Designing a nanobody against ribosomal protein bL21

The target is bL21, a protein of the bacterial large ribosomal subunit.

Target sequence: MYAVVDIKGFQYKCEAGKSLVIPRVAEAEVGDKIVFENVLLISENGAAQVGQPTVKGAKVETTVIAHGKGDKVIHYRKYRRKGFQKKKGHRQPFTEVEVTAITK

Starting nanobody: EVQLVESGGGLVQPGGSLRLSCAASGRTSDIALMAWFRQAPGQEREFVAGIAWYIGIILYADSVRGRFTNSRDNSKNTLYLQMNSLRAEDTAVYYCAAGRPSRGGGLKSLESYDYWGQGTLVTVSS

Numbering is sequential along each chain, not by antibody convention. The target site includes the strand from Asp32 to Phe36, Asp6 in another strand, and loop residues Lys8, Val25, Glu27, Glu29, Glu37 and Asn38. All structures and outcomes here are computed predictions, not laboratory measurements. Each variant is built on and compared with the working design, the best so far.

1. Assume L33K/L59V is introduced. Is binding predicted to drop? Prediction: Yes, sharply. Binder Leu33 in CDR1 only grazes target Glu27, while Leu59 in CDR2 rests against target Asp32 and Ile34. The variant has no reliable placement on the target, and the effects of the two replacements cannot be separated.

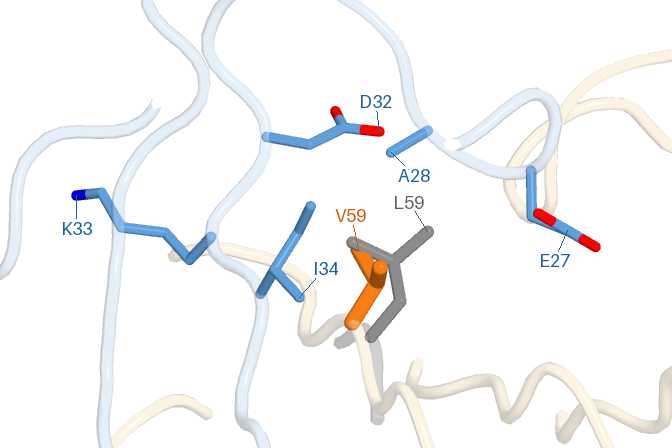
L59V near target Glu27, Asp32 and Ile34, with the old side chain gray, the new one orange and target residues blue. Throughout, dashed lines are the polar contacts of just the one model drawn; the text counts only contacts that most of the models share.

2. Could you say whether I57T is favourable for binding? Prediction: No, strongly unfavourable. Binder Ile57 in CDR2 lies against target Phe36, and with threonine no dependable complex emerges. Threonine keeps the branched shape but is smaller and polar, probably a poor match for an aromatic neighbour.

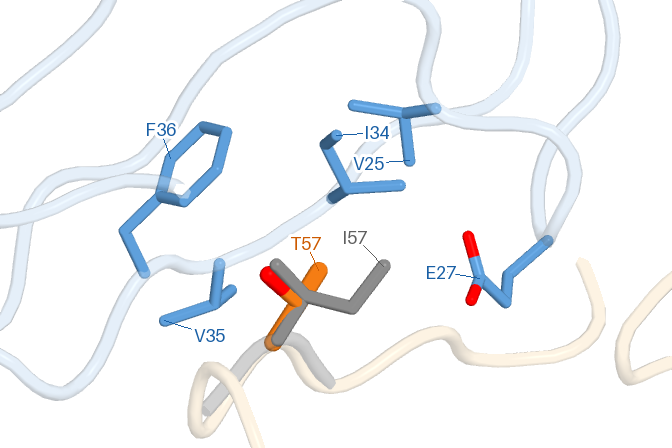
I57T laid onto the earlier design's pose, with target Val25, Ile34 and Phe36.

3. Is L59H an upgrade? Prediction: No, a large downgrade. Histidine puts a polar ring where the binder's leucine meets target Asp32 and Ile34, and the binding arrangement becomes uncertain. Despite the nearby acid, nonpolar contact with Ile34 may be what matters here.

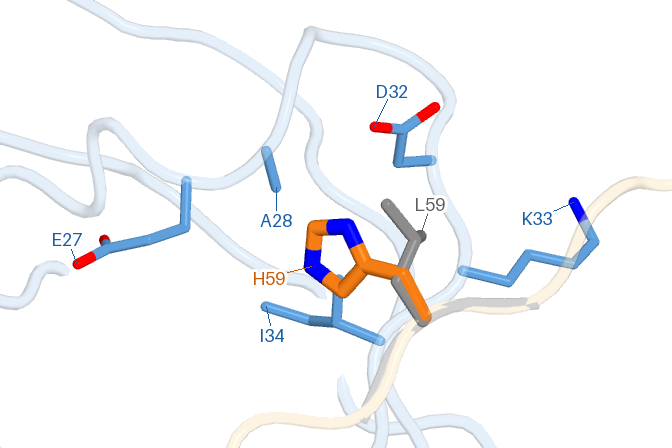
L59H laid onto the earlier design's pose, with target Asp32, Lys33 and Ile34.

4. If we introduce I58F, should we expect the binder to improve? Prediction: No, expect a steep decline. Binder Ile58 in CDR2 forms a backbone hydrogen bond with target Val35 and leans on Glu37. The variant cannot be placed with confidence. Phenylalanine is also hydrophobic, so its bulk or shape may disturb the pairing of the backbones.

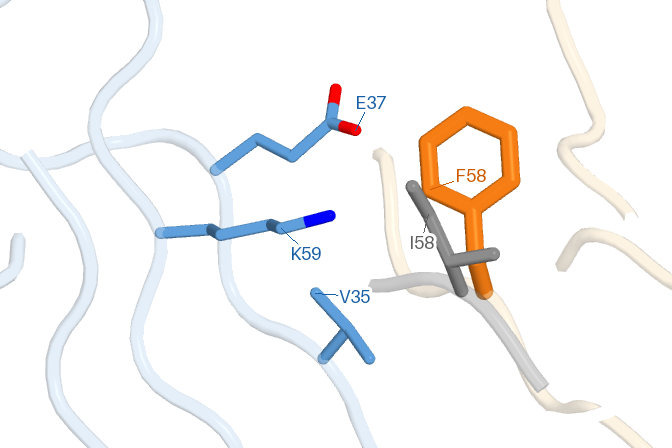
I58F with target Val35, Glu37 and Lys59.

5. If L107H goes into the binder, is the complex more or less stable? Prediction: Much less stable. Binder Leu107 in CDR3 nestles against target Glu27, and their backbones share a hydrogen bond. Histidine leaves no trustworthy arrangement, suggesting that its flat, polar ring cannot reproduce leucine's fit.

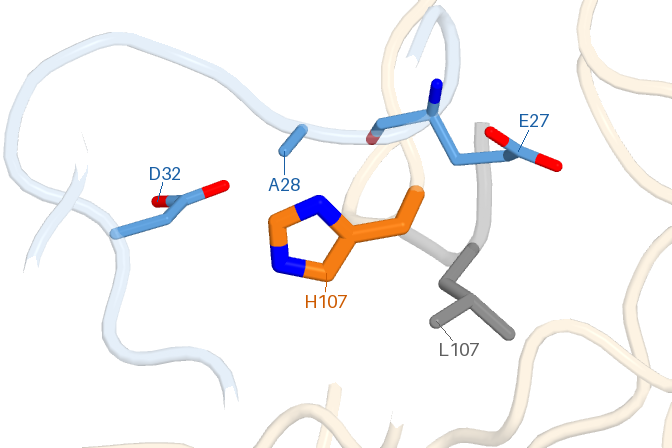
L107H with target Glu27, Ala28 and Asp32.

6. Assume I57V is introduced. Is binding predicted to drop? Prediction: Yes, greatly. Valine shortens the binder side chain touching target Phe36 by a single carbon, and the complex is no longer well defined. Since valine and threonine both fare badly, reach appears to matter beyond simply being nonpolar.

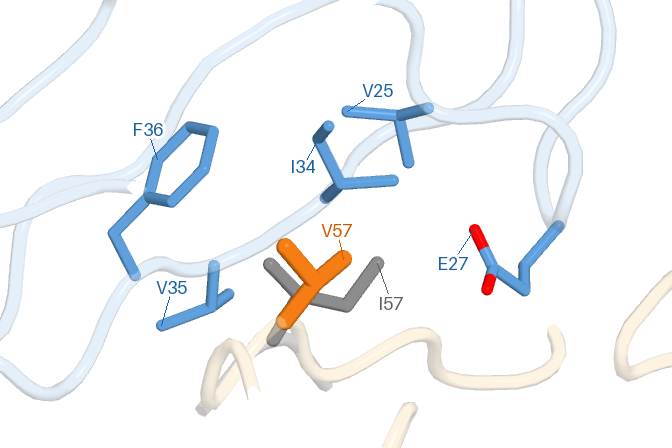
I57V with target Val25, Ile34 and Phe36.

7. Is L33H/L107K a favourable change for binding? Prediction: No, highly unfavourable. Both binder leucines neighbour target Glu27, Leu33 only marginally. Lysine might seem a natural partner for that acid, yet the variant finds no convincing position. Losing Leu107 may be enough, as L107H suggests, but neither replacement is tested alone.

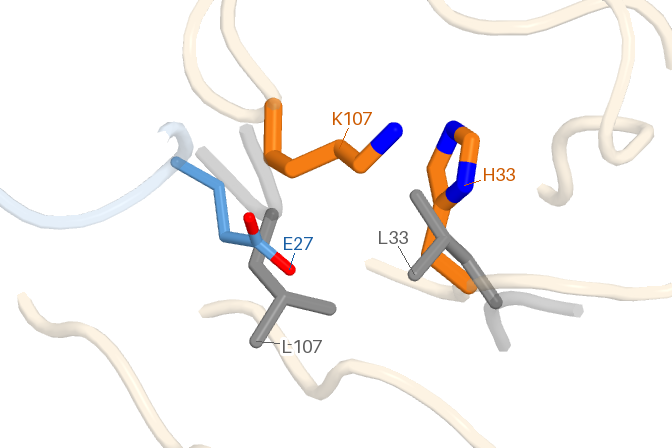
L33H/L107K with target Glu27.

8. Is L33Y an upgrade? Prediction: No, a major downgrade. Binder Leu33 merely brushes target Glu27, so its contacts do not explain why tyrosine leaves the placement unresolved. The larger ring might disturb the binder's own loops.

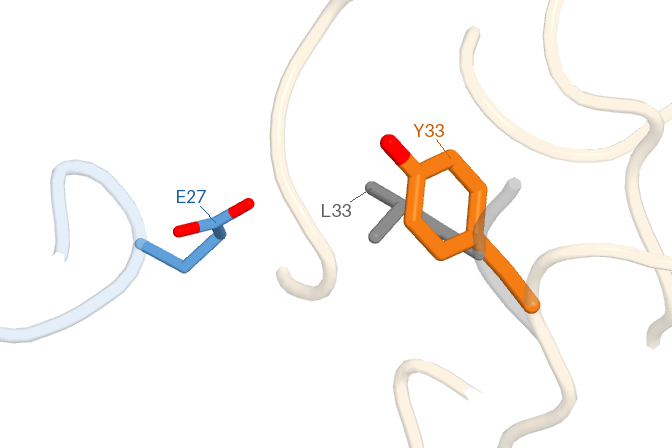
L33Y with target Glu27.

9. If we introduce L59K/K108P, should we expect improvement? Prediction: No, expect a large decline. Binder Leu59 contacts target Asp32 and Ile34, and Lys108 in CDR3 forms salt bridges with target Glu29 and Asp32. No credible complex remains. Charging a hydrophobic position, removing the bridging amine and constraining the loop with proline could each contribute.

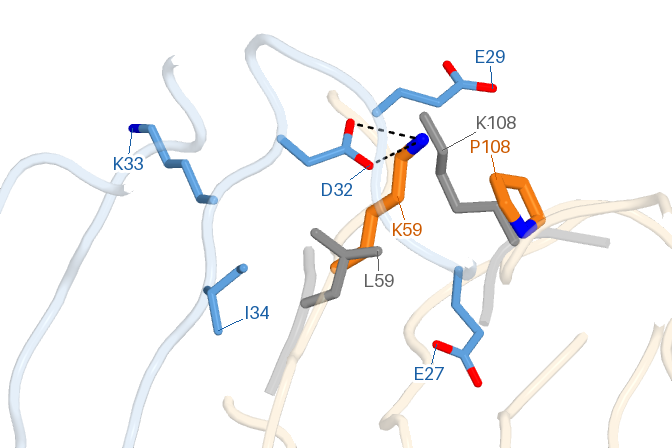
L59K/K108P with target Glu29, Asp32 and Ile34.

10. If I55D goes into the binder, is the complex more or less stable? Prediction: More stable. Binder Ile55 in CDR2 sits against target Lys8. Aspartate turns that contact into a salt bridge and keeps the backbone hydrogen bond to target Asn38. The new attraction apparently outweighs having the like charge of target Glu27 nearby. I55D joins the working design.

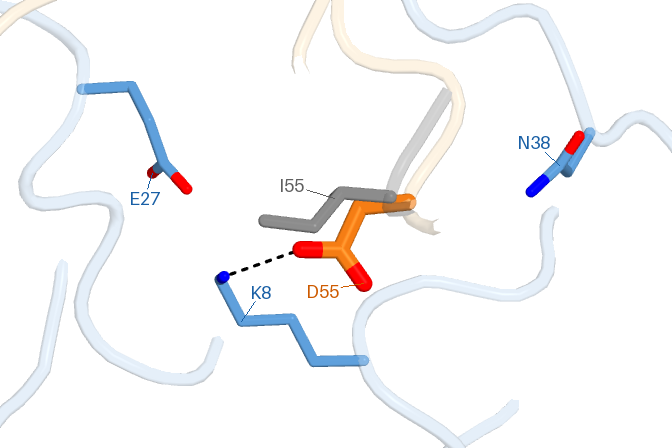
I55D with target Lys8, Glu27 and Asn38.

11. Assume G56R is introduced. Is binding predicted to drop? Prediction: Yes, it drops. Binder Gly56 in CDR2 pairs its backbone with that of target Glu37. Arginine trades this hydrogen bond for one to target Asn38. The binder also loses Asp55's backbone bond to Asn38 and framework Arg72's salt bridge with Glu37. A long side chain probably shifts this closely fitted loop.

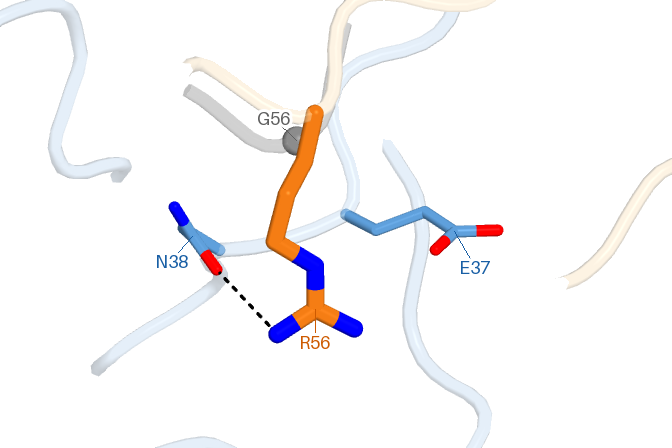
G56R with target Glu37 and Asn38.

12. Would you call A52I/L110E favourable for binding? Prediction: Yes, favourable. In CDR2, Ile52 touches target Glu27 as alanine does, while CDR3 position 110 has no lasting target contact before or after. Binder Asp55 now also rests against target Lys8 and no longer lies close to the charge of Glu27. Isoleucine may fill the space better, but the credit cannot be divided. Both replacements enter the working design.

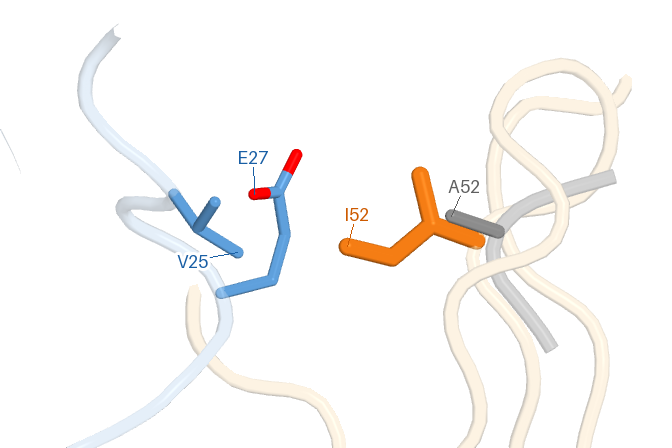
A52I with target Val25 and Glu27.

13. Is P101R an upgrade? Prediction: Yes, an upgrade. Neither proline nor arginine at this CDR3 position holds a persistent contact with the target, so contacts offer no explanation. Altered loop flexibility or longer-range attraction to the acidic site might help. P101R is carried forward.

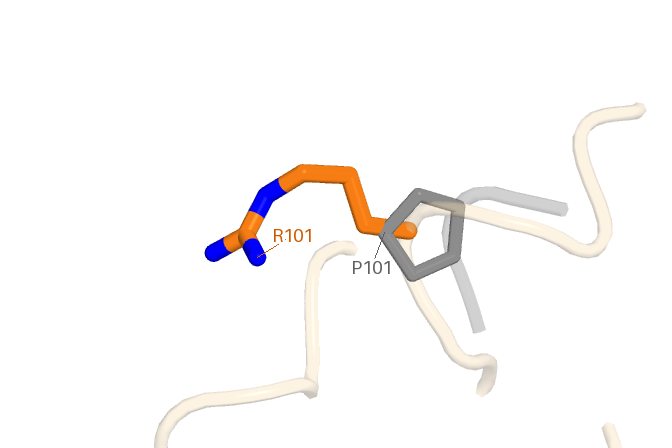
P101R, with no target residue close enough to be drawn.

14. If we introduce G56Y/I57V, should we expect improvement? Prediction: No, expect a decline. Binder Ile57 by now reaches target Val25, Ile34 and Phe36, whereas valine misses Val25. Binder Tyr56 keeps the backbone bond with target Glu37 and lies against Asn38, but Asp55 loses its bond to Asn38. At target Glu27, binder Leu33 gains close packing and Leu107 loses it. The shorter valine is a plausible cause, given its earlier result, though tyrosine may share the blame.

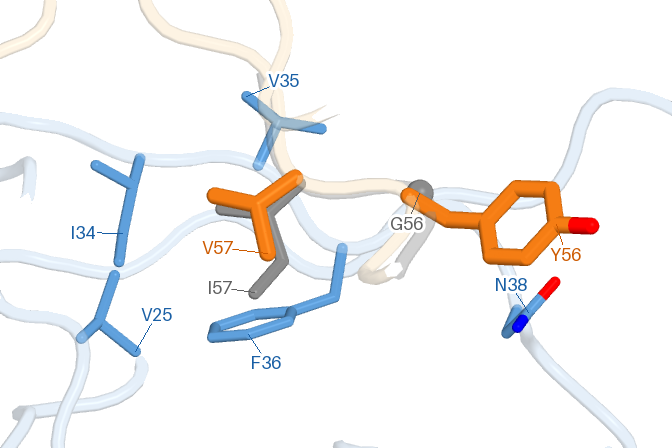
G56Y/I57V with target Val25, Ile34, Phe36 and Asn38.

15. If I52S goes into the binder, is the complex more or less stable? Prediction: Far less stable. Serine gives up isoleucine's contact with target Glu27. Binder Ile57 also parts from target Val25 and Ile34, and binder Leu59 from target Asp32. New contacts, from binder Tyr54, Ile58 and Asn70 to target Asn38, Val35 and Lys59 respectively, do not compensate. Ile52 seems to support the packing around it.

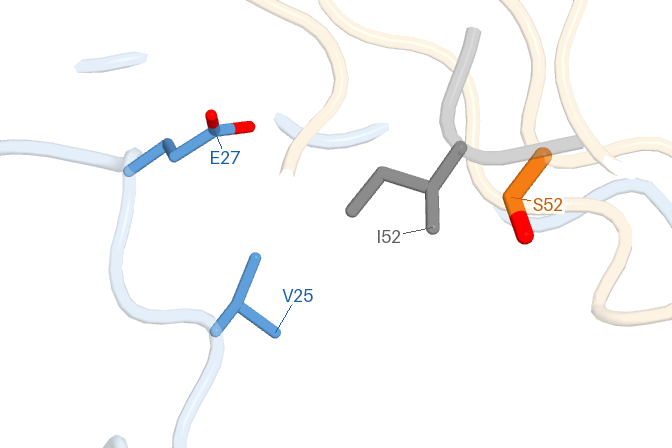
I52S with target Val25 and Glu27.

16. Assume I52T is introduced. Is binding predicted to drop? Prediction: Yes, though less than with serine. Threonine retains the contact with target Glu27, but the backbone bond between binder Gly56 and target Glu37 disappears. Its branched shape may partly stand in for isoleucine while offering less nonpolar bulk.

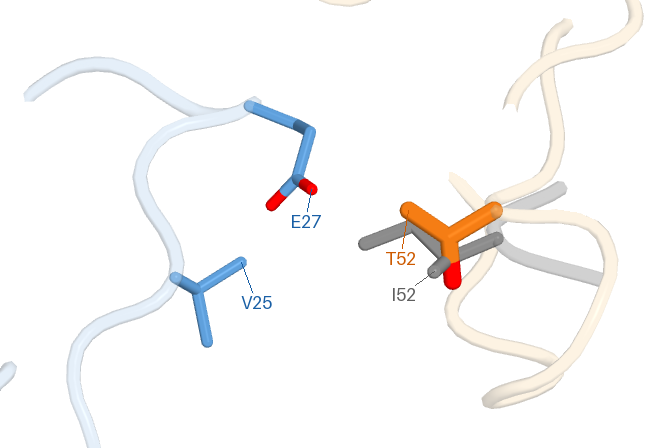
I52T with target Val25 and Glu27.

The best design overall is variant 13, carrying A52I/I55D/P101R/L110E. It is predicted to bind far better than the starting nanobody, with a confidently modelled interface.

Final sequence: EVQLVESGGGLVQPGGSLRLSCAASGRTSDIALMAWFRQAPGQEREFVAGIIWYDGIILYADSVRGRFTNSRDNSKNTLYLQMNSLRAEDTAVYYCAAGRRSRGGGLKSEESYDYWGQGTLVTVSS

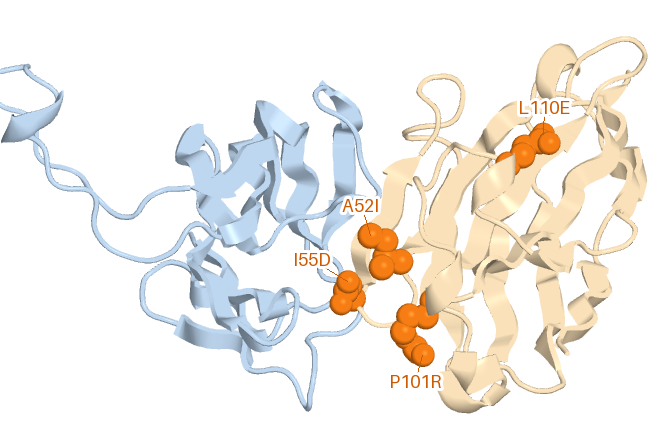
The final complex, with the target pale blue, the binder pale orange and side chains that differ from the start as orange spheres.

What does this target want from a binder? The predictions favour a CDR2 that lies along the target strand, with the backbones of binder Gly56 and Ile58 bonded to target Glu37 and Val35. Around these they favour well-sized aliphatic side chains: Ile52 against target Glu27, Ile57 against target Val25, Ile34 and Phe36, and Leu59 against target Asp32 and Ile34. In CDR3, Leu107 holds target Glu27, while framework Tyr60, Arg65 and Arg72 meet target Val35, Lys33 and Asn38.

Charge is favoured at particular places: binder Asp55 opposite target Lys8, and binder Lys108 opposite target Glu29 and Asp32. The binder's Arg101 helps without a steady contact, and the separate value of its Glu110 is unknown.

In the binder, the predictions discourage small polar residues at 52, shorter ones at 57, bulky ones at 56, aromatic rings at 33 or 58, and polar or basic residues at 59 or 107, even with a target acid close by.